Researcher: The target is a GCN5-related N-acetyltransferase from Methanosarcina.

Target sequence: MIAATKKPTENYNSGFQLKGGSISPTQIYKRLVAYFMSFKKLPRDAVGAYLLKEWKSIEKENIVLVDETMLPEIFRIHAESFDSETQKKLQKSSKKLRKIFYVIKSRDKIAGYCTYYLKPELSFKGLKKKSVIQSIAIDKKFRGMGYGKKLLEESIKEMKLNGIASVLLYVNVINTPAIKLYEKMSFQVIKEIEEVCGKQEKCYLMELKLT

Starting binder: MTEIEKLFEKLDKGKLTYEGMQRFKDVKLEAQAATARESGELSEEEIQKNVEETRNLLLAVINAYNKGQ

Co-folded model of the target and the binder:
């Protein structure tokens, strides 16, 4: 069963007649999108599979796509920065969203990783594709050496080539060093959101427009 | 109005079936096209291309949701 937000008490007229006399097409569209999106749990793997169908992976120096042999080390690196609740999402992304799960290596050692998911935006102008940085982490031993920046720069080049309109991320408002880095990379804060980063915590939603 | 009202009632009660989701998709696509025509910003060819893109995404989502039932 899908829990839905409470709908307005507005009286709707026939869905086959989209005349302006009772409900305009724009109002119907907005209500339908909001109601559909209220499920929040759109099957990420189905959306990803569809949107990645024609994805072009670009060759990148020292950056590869994840495979199963890398997961133990990636989980170790992940645990240095994040709690274990998000590890299952990471494992799922390695299979369903592999084409946008990037691993940066130093010689033959994993220095870090960055994972994305894709977010469709629907409007009367059609489908716009955005990507969201799900997780990025650099092994403690490799921090401060530019691996995080290179990982982002190269993956974002690939996002742009594949028609991604914007890259989004969420960052805790107290994480000033990360915010400063993202601003230096031309990300802009577009709003402040509560409880996305945790209970009673505030996050910025930041955006890098590519088009 | 009766078919949209029935669809919203099913959504509010959490009883959205595969056929309900397909009907919801069709209504949304009709509204998208109508809104785009009213705007005057897009040619009919652009409107139909955009509707087809949206249809294919919604079908992929509906089919994945149905398999997860």
């Amino acid at each position: 069963m899908i829990a839905a937000t409470k709908k307005p008490t507005e009286n709707y007229n026939s869905g086959f007649q989209l005349k302006g006399g009772s409900i305009s097409p724009t109002q119907i569209y907005k209500r339908l999108v909001a109601y559909f999106m209220s499920f929040k749990k759109l099957p990420r793997d189905a959306v990803g599979a569809y949107l990645l169908k024609e994805w072009k992976s670009i060759e990148k120096e020292n950056i590869v796509l994840v495979d199963e042999t890398m997961l133990p080390e990636i989980f170790r690196i992940h645990a240095e920065s994040f709690d274990s609740e998000t590890q299952k999402k990471l494992q799922k992304s390695s299979k369903k969203l592999r084409k946008i799960f990037y691993v940066i290596k130093s010689r033959d050692k994993i220095a870090g990783y960055c994972t994305y998911y894709l977010k469709p935006e629907l409007s009367f102008k059609g489908l716009k594709k955005k990507s969201v940085i799900q997780s990025i982490a650099i092994d403690k031993k490799f921090r401060g050496m530019g691996y995080g920046k290179k990982l982002l720069e190269e993956s974002i080049k690939e996002m742009k080539l594949n028609g991604i309109a914007s890259v989004l991320l969420y960052v805790n408002v107290i994480n000033t060093p990360a915010i400063k880095l993202y601003e230096k990379m031309s990300f802009q804060v577009i709003k402040e959101i509560e409880e996305v980063c945790g209970k009673q915590e505030k996050c910025y939603l930041m955006e890098l427009k590519l088009t | 109005m009766t078919e949209i009202e029935k669809l919203f009632e099913k959504l509010d009660k959490g009883k959205l079936t595969y056929e309900g989701m397909q009907r919801f998709k069709d209504v949304k696509l009709e509204a998208q096209a109508a809104t785009a025509r009213e705007s005057g910003e897009l040619s009919e060819e652009e409107i139909q291309k955009n509707v087809e893109e949206t249809r294919n995404l919604l079908l992929a989502v509906i089919n994945a949701y149905n398999k997860g039932q």

Modeller: Every structure and outcome here is a computed prediction rather than a measurement.

Researcher: Does L57Y, in the binder's third helix, sacrifice binding strength?

Modeller: No, predicted strength is preserved. Leucine rests against target Y50, P120 and L127. Tyrosine also reaches target V47 and L122 as the binder shifts. The site seems to accept a ring without rewarding it, so the starting design remains the baseline.

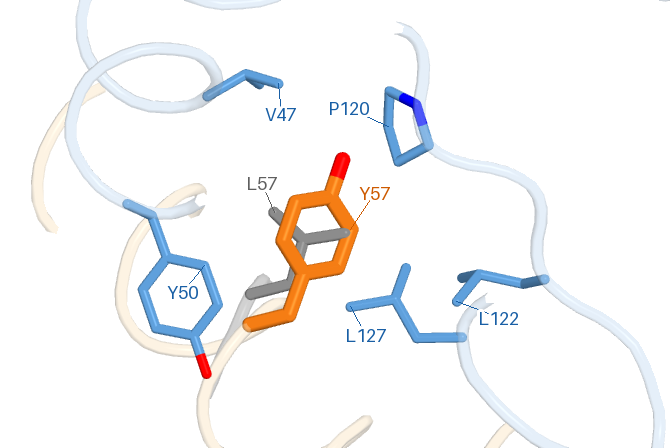
L57Y beside target V47, Y50, P120, L122 and L127, with the old side chain gray, the new one orange and target residues blue. The close-ups each come from a single predicted structure, whose polar contacts are dashed; the text follows the consensus of the predictions, so the two can differ.

Researcher: What does K13I, in the first helix, do to complex formation?

Modeller: It is predicted to leave it about the same. Lysine has no stable partner, while isoleucine meets target F39 in a shifted pose. This nonpolar contact brings no clear gain, and K13 stays.

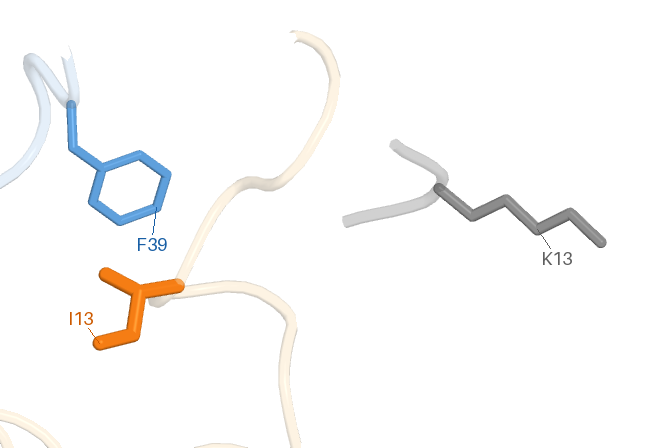
K13I near target F39, with the old binder laid onto the new pose.

Researcher: How would D12E with Y65K change the binder's engagement?

Modeller: Predicted engagement is essentially unchanged. In the first helix, position 12 trades hydrogen bonding with target Y35 for a glancing contact with target K41. In the third, lysine meets target P43, where tyrosine had no steady contact. Loss and gain may offset each other, and neither substitution is kept.

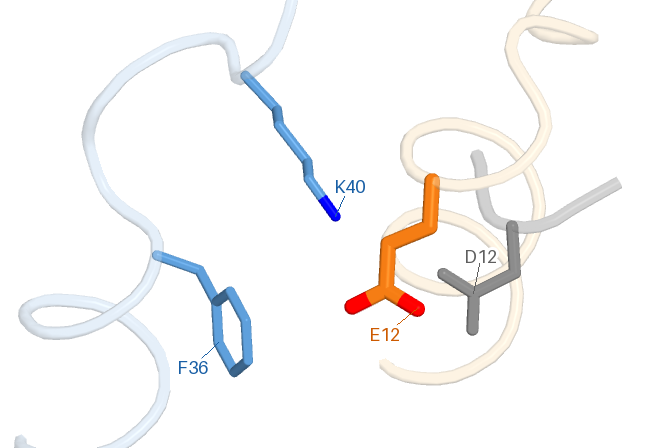
D12E near target F36 and K40, with the old binder laid onto the new pose.

Researcher: How would E3I change the interaction?

Modeller: It likely wouldn't change it. The modelled pose moves, but neither side chain holds onto the target from this early position in the first helix, so the added hydrophobic surface apparently goes unused. The baseline stands.

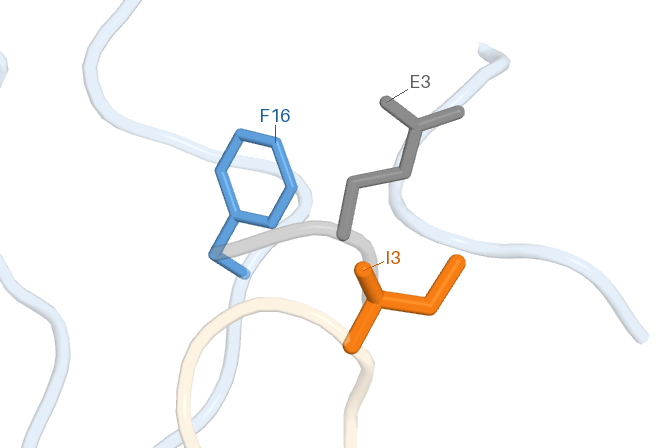
E3I with target F16.

Researcher: Is the variant with S39N and L57I predicted to be the better binder?

Modeller: No, it is predicted to be worse, and both are dropped. In the baseline, second-helix S39 touches target F124, and L57 lies against target Y50, P120 and L127. Isoleucine branches nearer the backbone and asparagine is bulkier than serine, so either might fit poorly. The candidate cannot be placed reliably, which leaves the cause open.

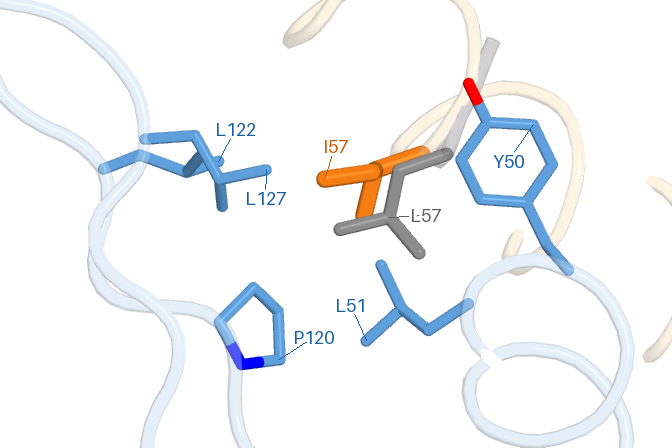
L57I with target Y50, L51, P120, L122 and L127.

Researcher: Does K28F, in the second helix, sacrifice binding strength?

Modeller: No, predicted strength improves. Lysine contacts only target L122, whereas phenylalanine nestles among target Y29, L32, V33 and L122. A ring probably suits this hydrophobic patch better than a charged side chain, even though the shift separates binder F24 from target F36 and binder T54 from target L122. K28F joins the baseline.

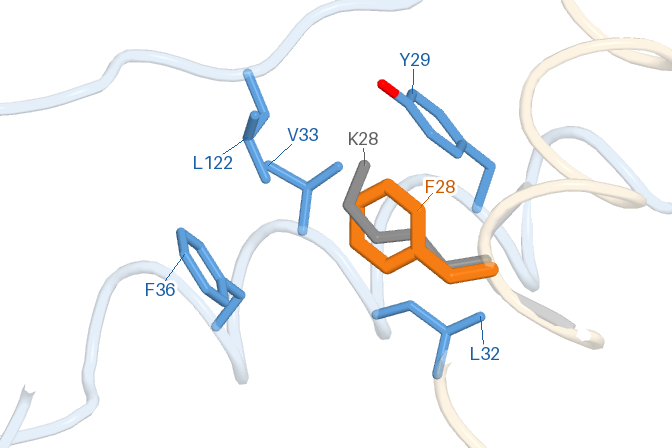
K28F among target Y29, L32, V33, F36 and L122, with the old binder laid onto the new pose.

Researcher: What do K10E and L16E together do to complex formation?

Modeller: It is predicted to be favoured. Neither position 10, in the first helix, nor 16, in the following loop, has a stable target contact before or after. The binder does resettle, bringing its I4 against target I23 and its F24 back to target F36. A more negative binder may suit this lysine-rich target, but direct contacts don't explain the gain or single out either substitution. Both are carried forward.

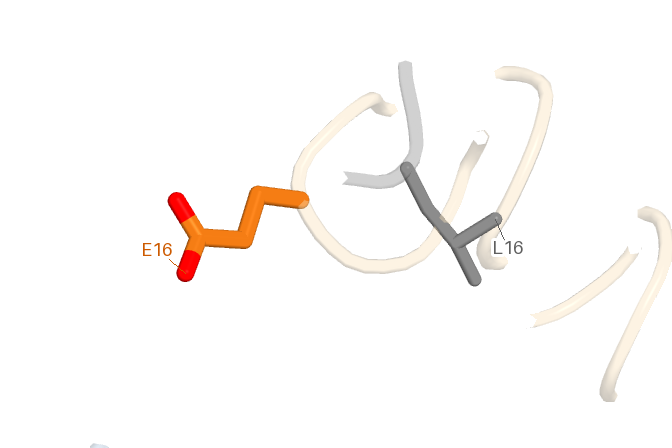
L16E, with no target residue close enough to be drawn.

Researcher: How would F28D with A64K change engagement?

Modeller: Predicted engagement weakens greatly. Aspartate replaces the ring lying among target Y29, L32, V33 and L122, and lysine replaces a small third-helix residue touching target P43. Burying a carboxylate in that hydrophobic patch is plausibly costly, but no dependable pose emerges and A64K may share the blame. Neither is kept.

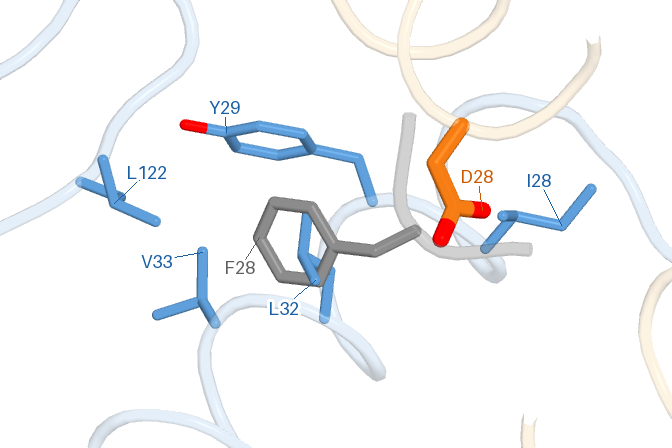
F28D with target I28, Y29, L32, V33 and L122.

Researcher: How would I4T with Y65W change the interaction?

Modeller: It is expected to change little. In the first helix, isoleucine touches target I23, Q27, I28 and R31, while the smaller, polar threonine retains only I28. At position 65, a tyrosine grazing target K41 and P43 becomes a tryptophan resting on target F39 and P43. The shift also pairs binder D12 with target R31, but pulls binder F8 off target Y35. These changes may cancel, and the baseline stands.

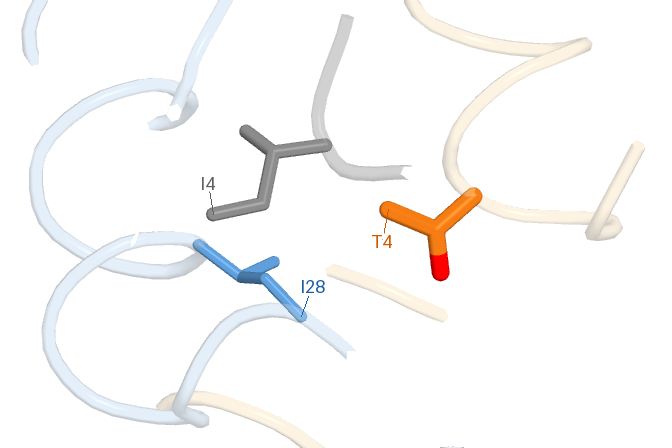
I4T beside target I28, with the old binder laid onto the new pose.

Researcher: Is the F8L variant predicted to be the better binder?

Modeller: No, predicted worse. From the first helix, phenylalanine spans target R31, L32 and Y35. Leucine keeps R31 and Y35 but misses L32. Being hydrophobic seems insufficient here, and the broader ring probably fills the space better. F8 stays.

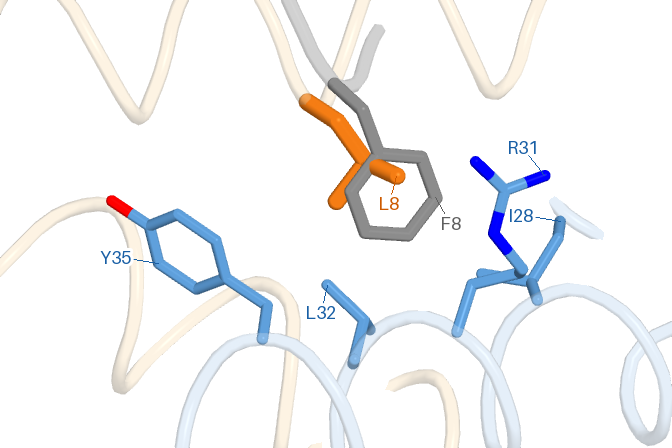
F8L beside target I28, R31, L32 and Y35.

Researcher: Do F24V and S39V, both in the second helix, sacrifice binding strength?

Modeller: Yes, predicted strength falls. Binder V24 keeps target Y35 and F36 but loses L32, while V39 touches target F124 as serine did. The pose shifts, rearranging contacts around target Y35. Lost bulk at 24 or valine's modest helix propensity could matter, though the substitutions cannot be separated. Both are dropped.

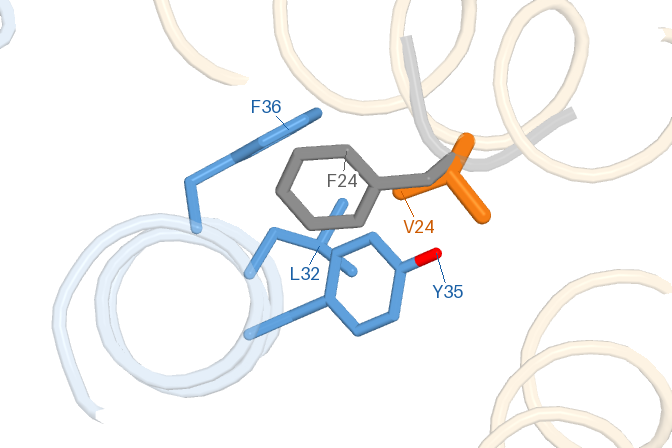
F24V beside target L32, Y35 and F36.

Researcher: What do I4R and F8D do to complex formation?

Modeller: It is predicted to be strongly disfavoured. Arginine only brushes target I23, giving up isoleucine's hold on target Q27, I28 and R31. Aspartate forms a salt bridge with target R31 but loses the ring's contacts with target L32 and Y35. An ion pair apparently cannot replace the first helix's nonpolar face, so the baseline stands.

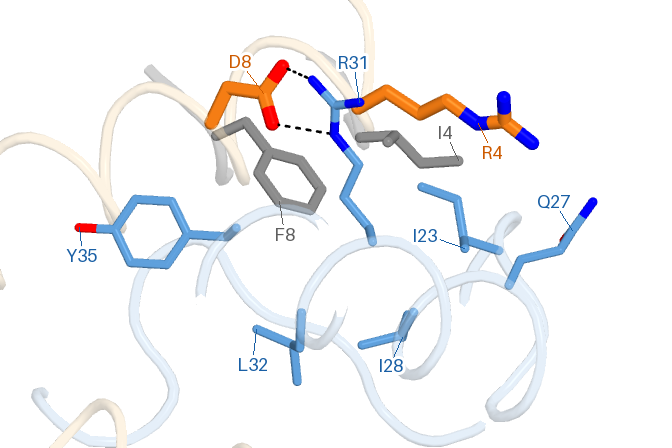
I4R and F8D with target I23, Q27, I28, R31, L32 and Y35.

Researcher: How would A36K, in the second helix, change engagement?

Modeller: It weakens predicted engagement. Lysine keeps alanine's contact with target F124 and adds a hydrogen bond to that residue's backbone. However, the binder moves: its F8 and L11 lose packing against target Y35, and its Q32 leaves target F124 while hydrogen bonding to target Y29. The longer side chain may disturb more than it adds. A36 stays.

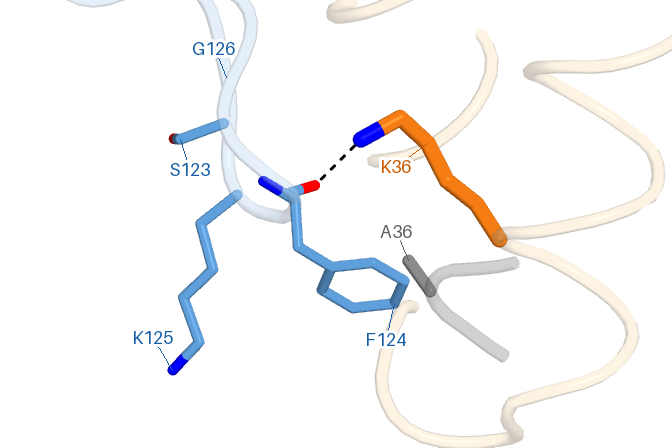
A36K beside target S123, F124, K125 and G126.

Researcher: How would F24Y with T35V, both in the second helix, change the interaction?

Modeller: They are predicted to strengthen it. Valine gives up threonine's hydrogen bond to the backbone of target P25, but sits against target P25 and T26 while keeping Y29 and F124. A nonpolar side chain of similar shape may suit those rings. Binder Y24 keeps target Y35 and F36 and loses L32. The first helix shifts too, its F8 leaving target L32 and Y35 for I23, and its L11 gaining target R31 and L32. Neither substitution can be credited alone, and both enter the baseline.

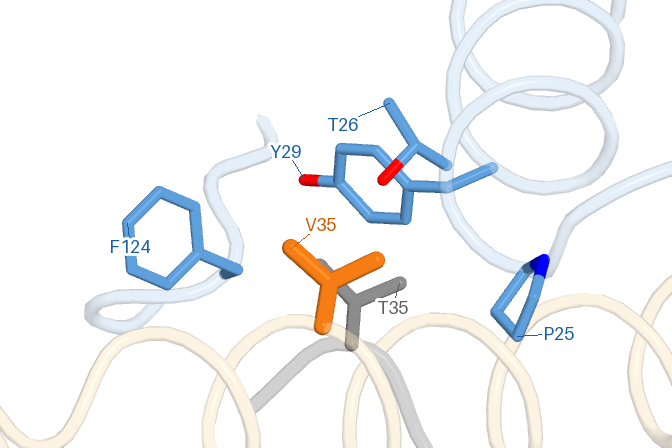
T35V among target P25, T26, Y29 and F124.

Researcher: Is the variant with M21H and N50H predicted to be the better binder?

Modeller: No, predicted far worse. In the second helix, histidine loses methionine's light contact with target Y35 and F36. In the third, H50 preserves asparagine's hydrogen bond to the target K125 backbone and its contact with G126, and also leans on K125. Binder I4 and F8 both leave target I23. These modest changes don't readily explain so large a drop. Neither substitution is kept.

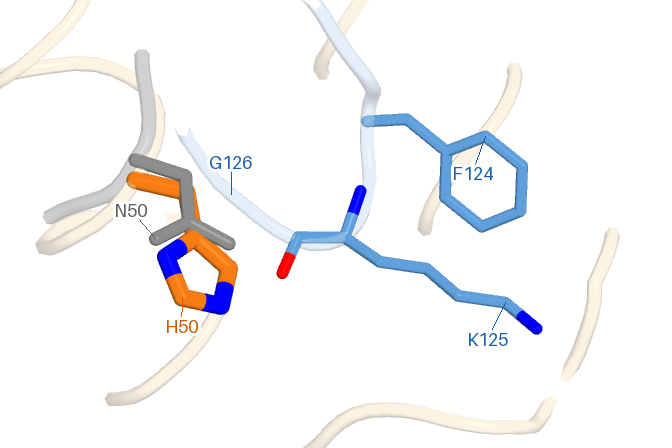
N50H beside target F124, K125 and G126.

Researcher: Which design comes out best overall?

Modeller: The one carrying K10E, L16E, F24Y, K28F and T35V. It is predicted to bind far better than the start, with a confidently modelled interface.

Final binder: MTEIEKLFEELDKGKETYEGMQRYKDVFLEAQAAVARESGELSEEEIQKNVEETRNLLLAVINAYNKGQ

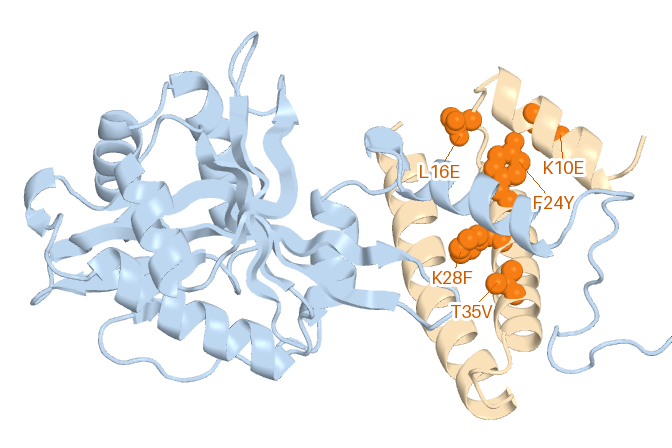
The whole final complex, with the target pale blue, the binder pale orange and side chains that differ from the start as orange spheres.

Researcher: What does this target want from a binder?

Modeller: The predictions favour nonpolar coverage of the target's helical face from P25 to F36. The clearest evidence is for phenylalanine at binder positions 28 and 8, with I4 and L11 contributing contacts alongside. Near target F124, they favour a small alanine at 36, and valine at 35 in combination with tyrosine at 24. Binder position 57 covers target Y50, P120 and L127 about equally well as leucine or tyrosine. Glutamates at 10 and 16 help as a pair, and in the final model binder D12, E16 and E41 form salt bridges with target R31, K41 and K125, respectively.

The predictions discourage shrinking binder F8 or putting lysine at 36. From paired substitutions only, they also discourage charges at 4 and 8, aspartate at 28 with lysine at 64, histidines at 21 and 50, and replacing S39 alongside L57I or F24V. An extra contact or hydrogen bond alone is no assurance of better predicted binding.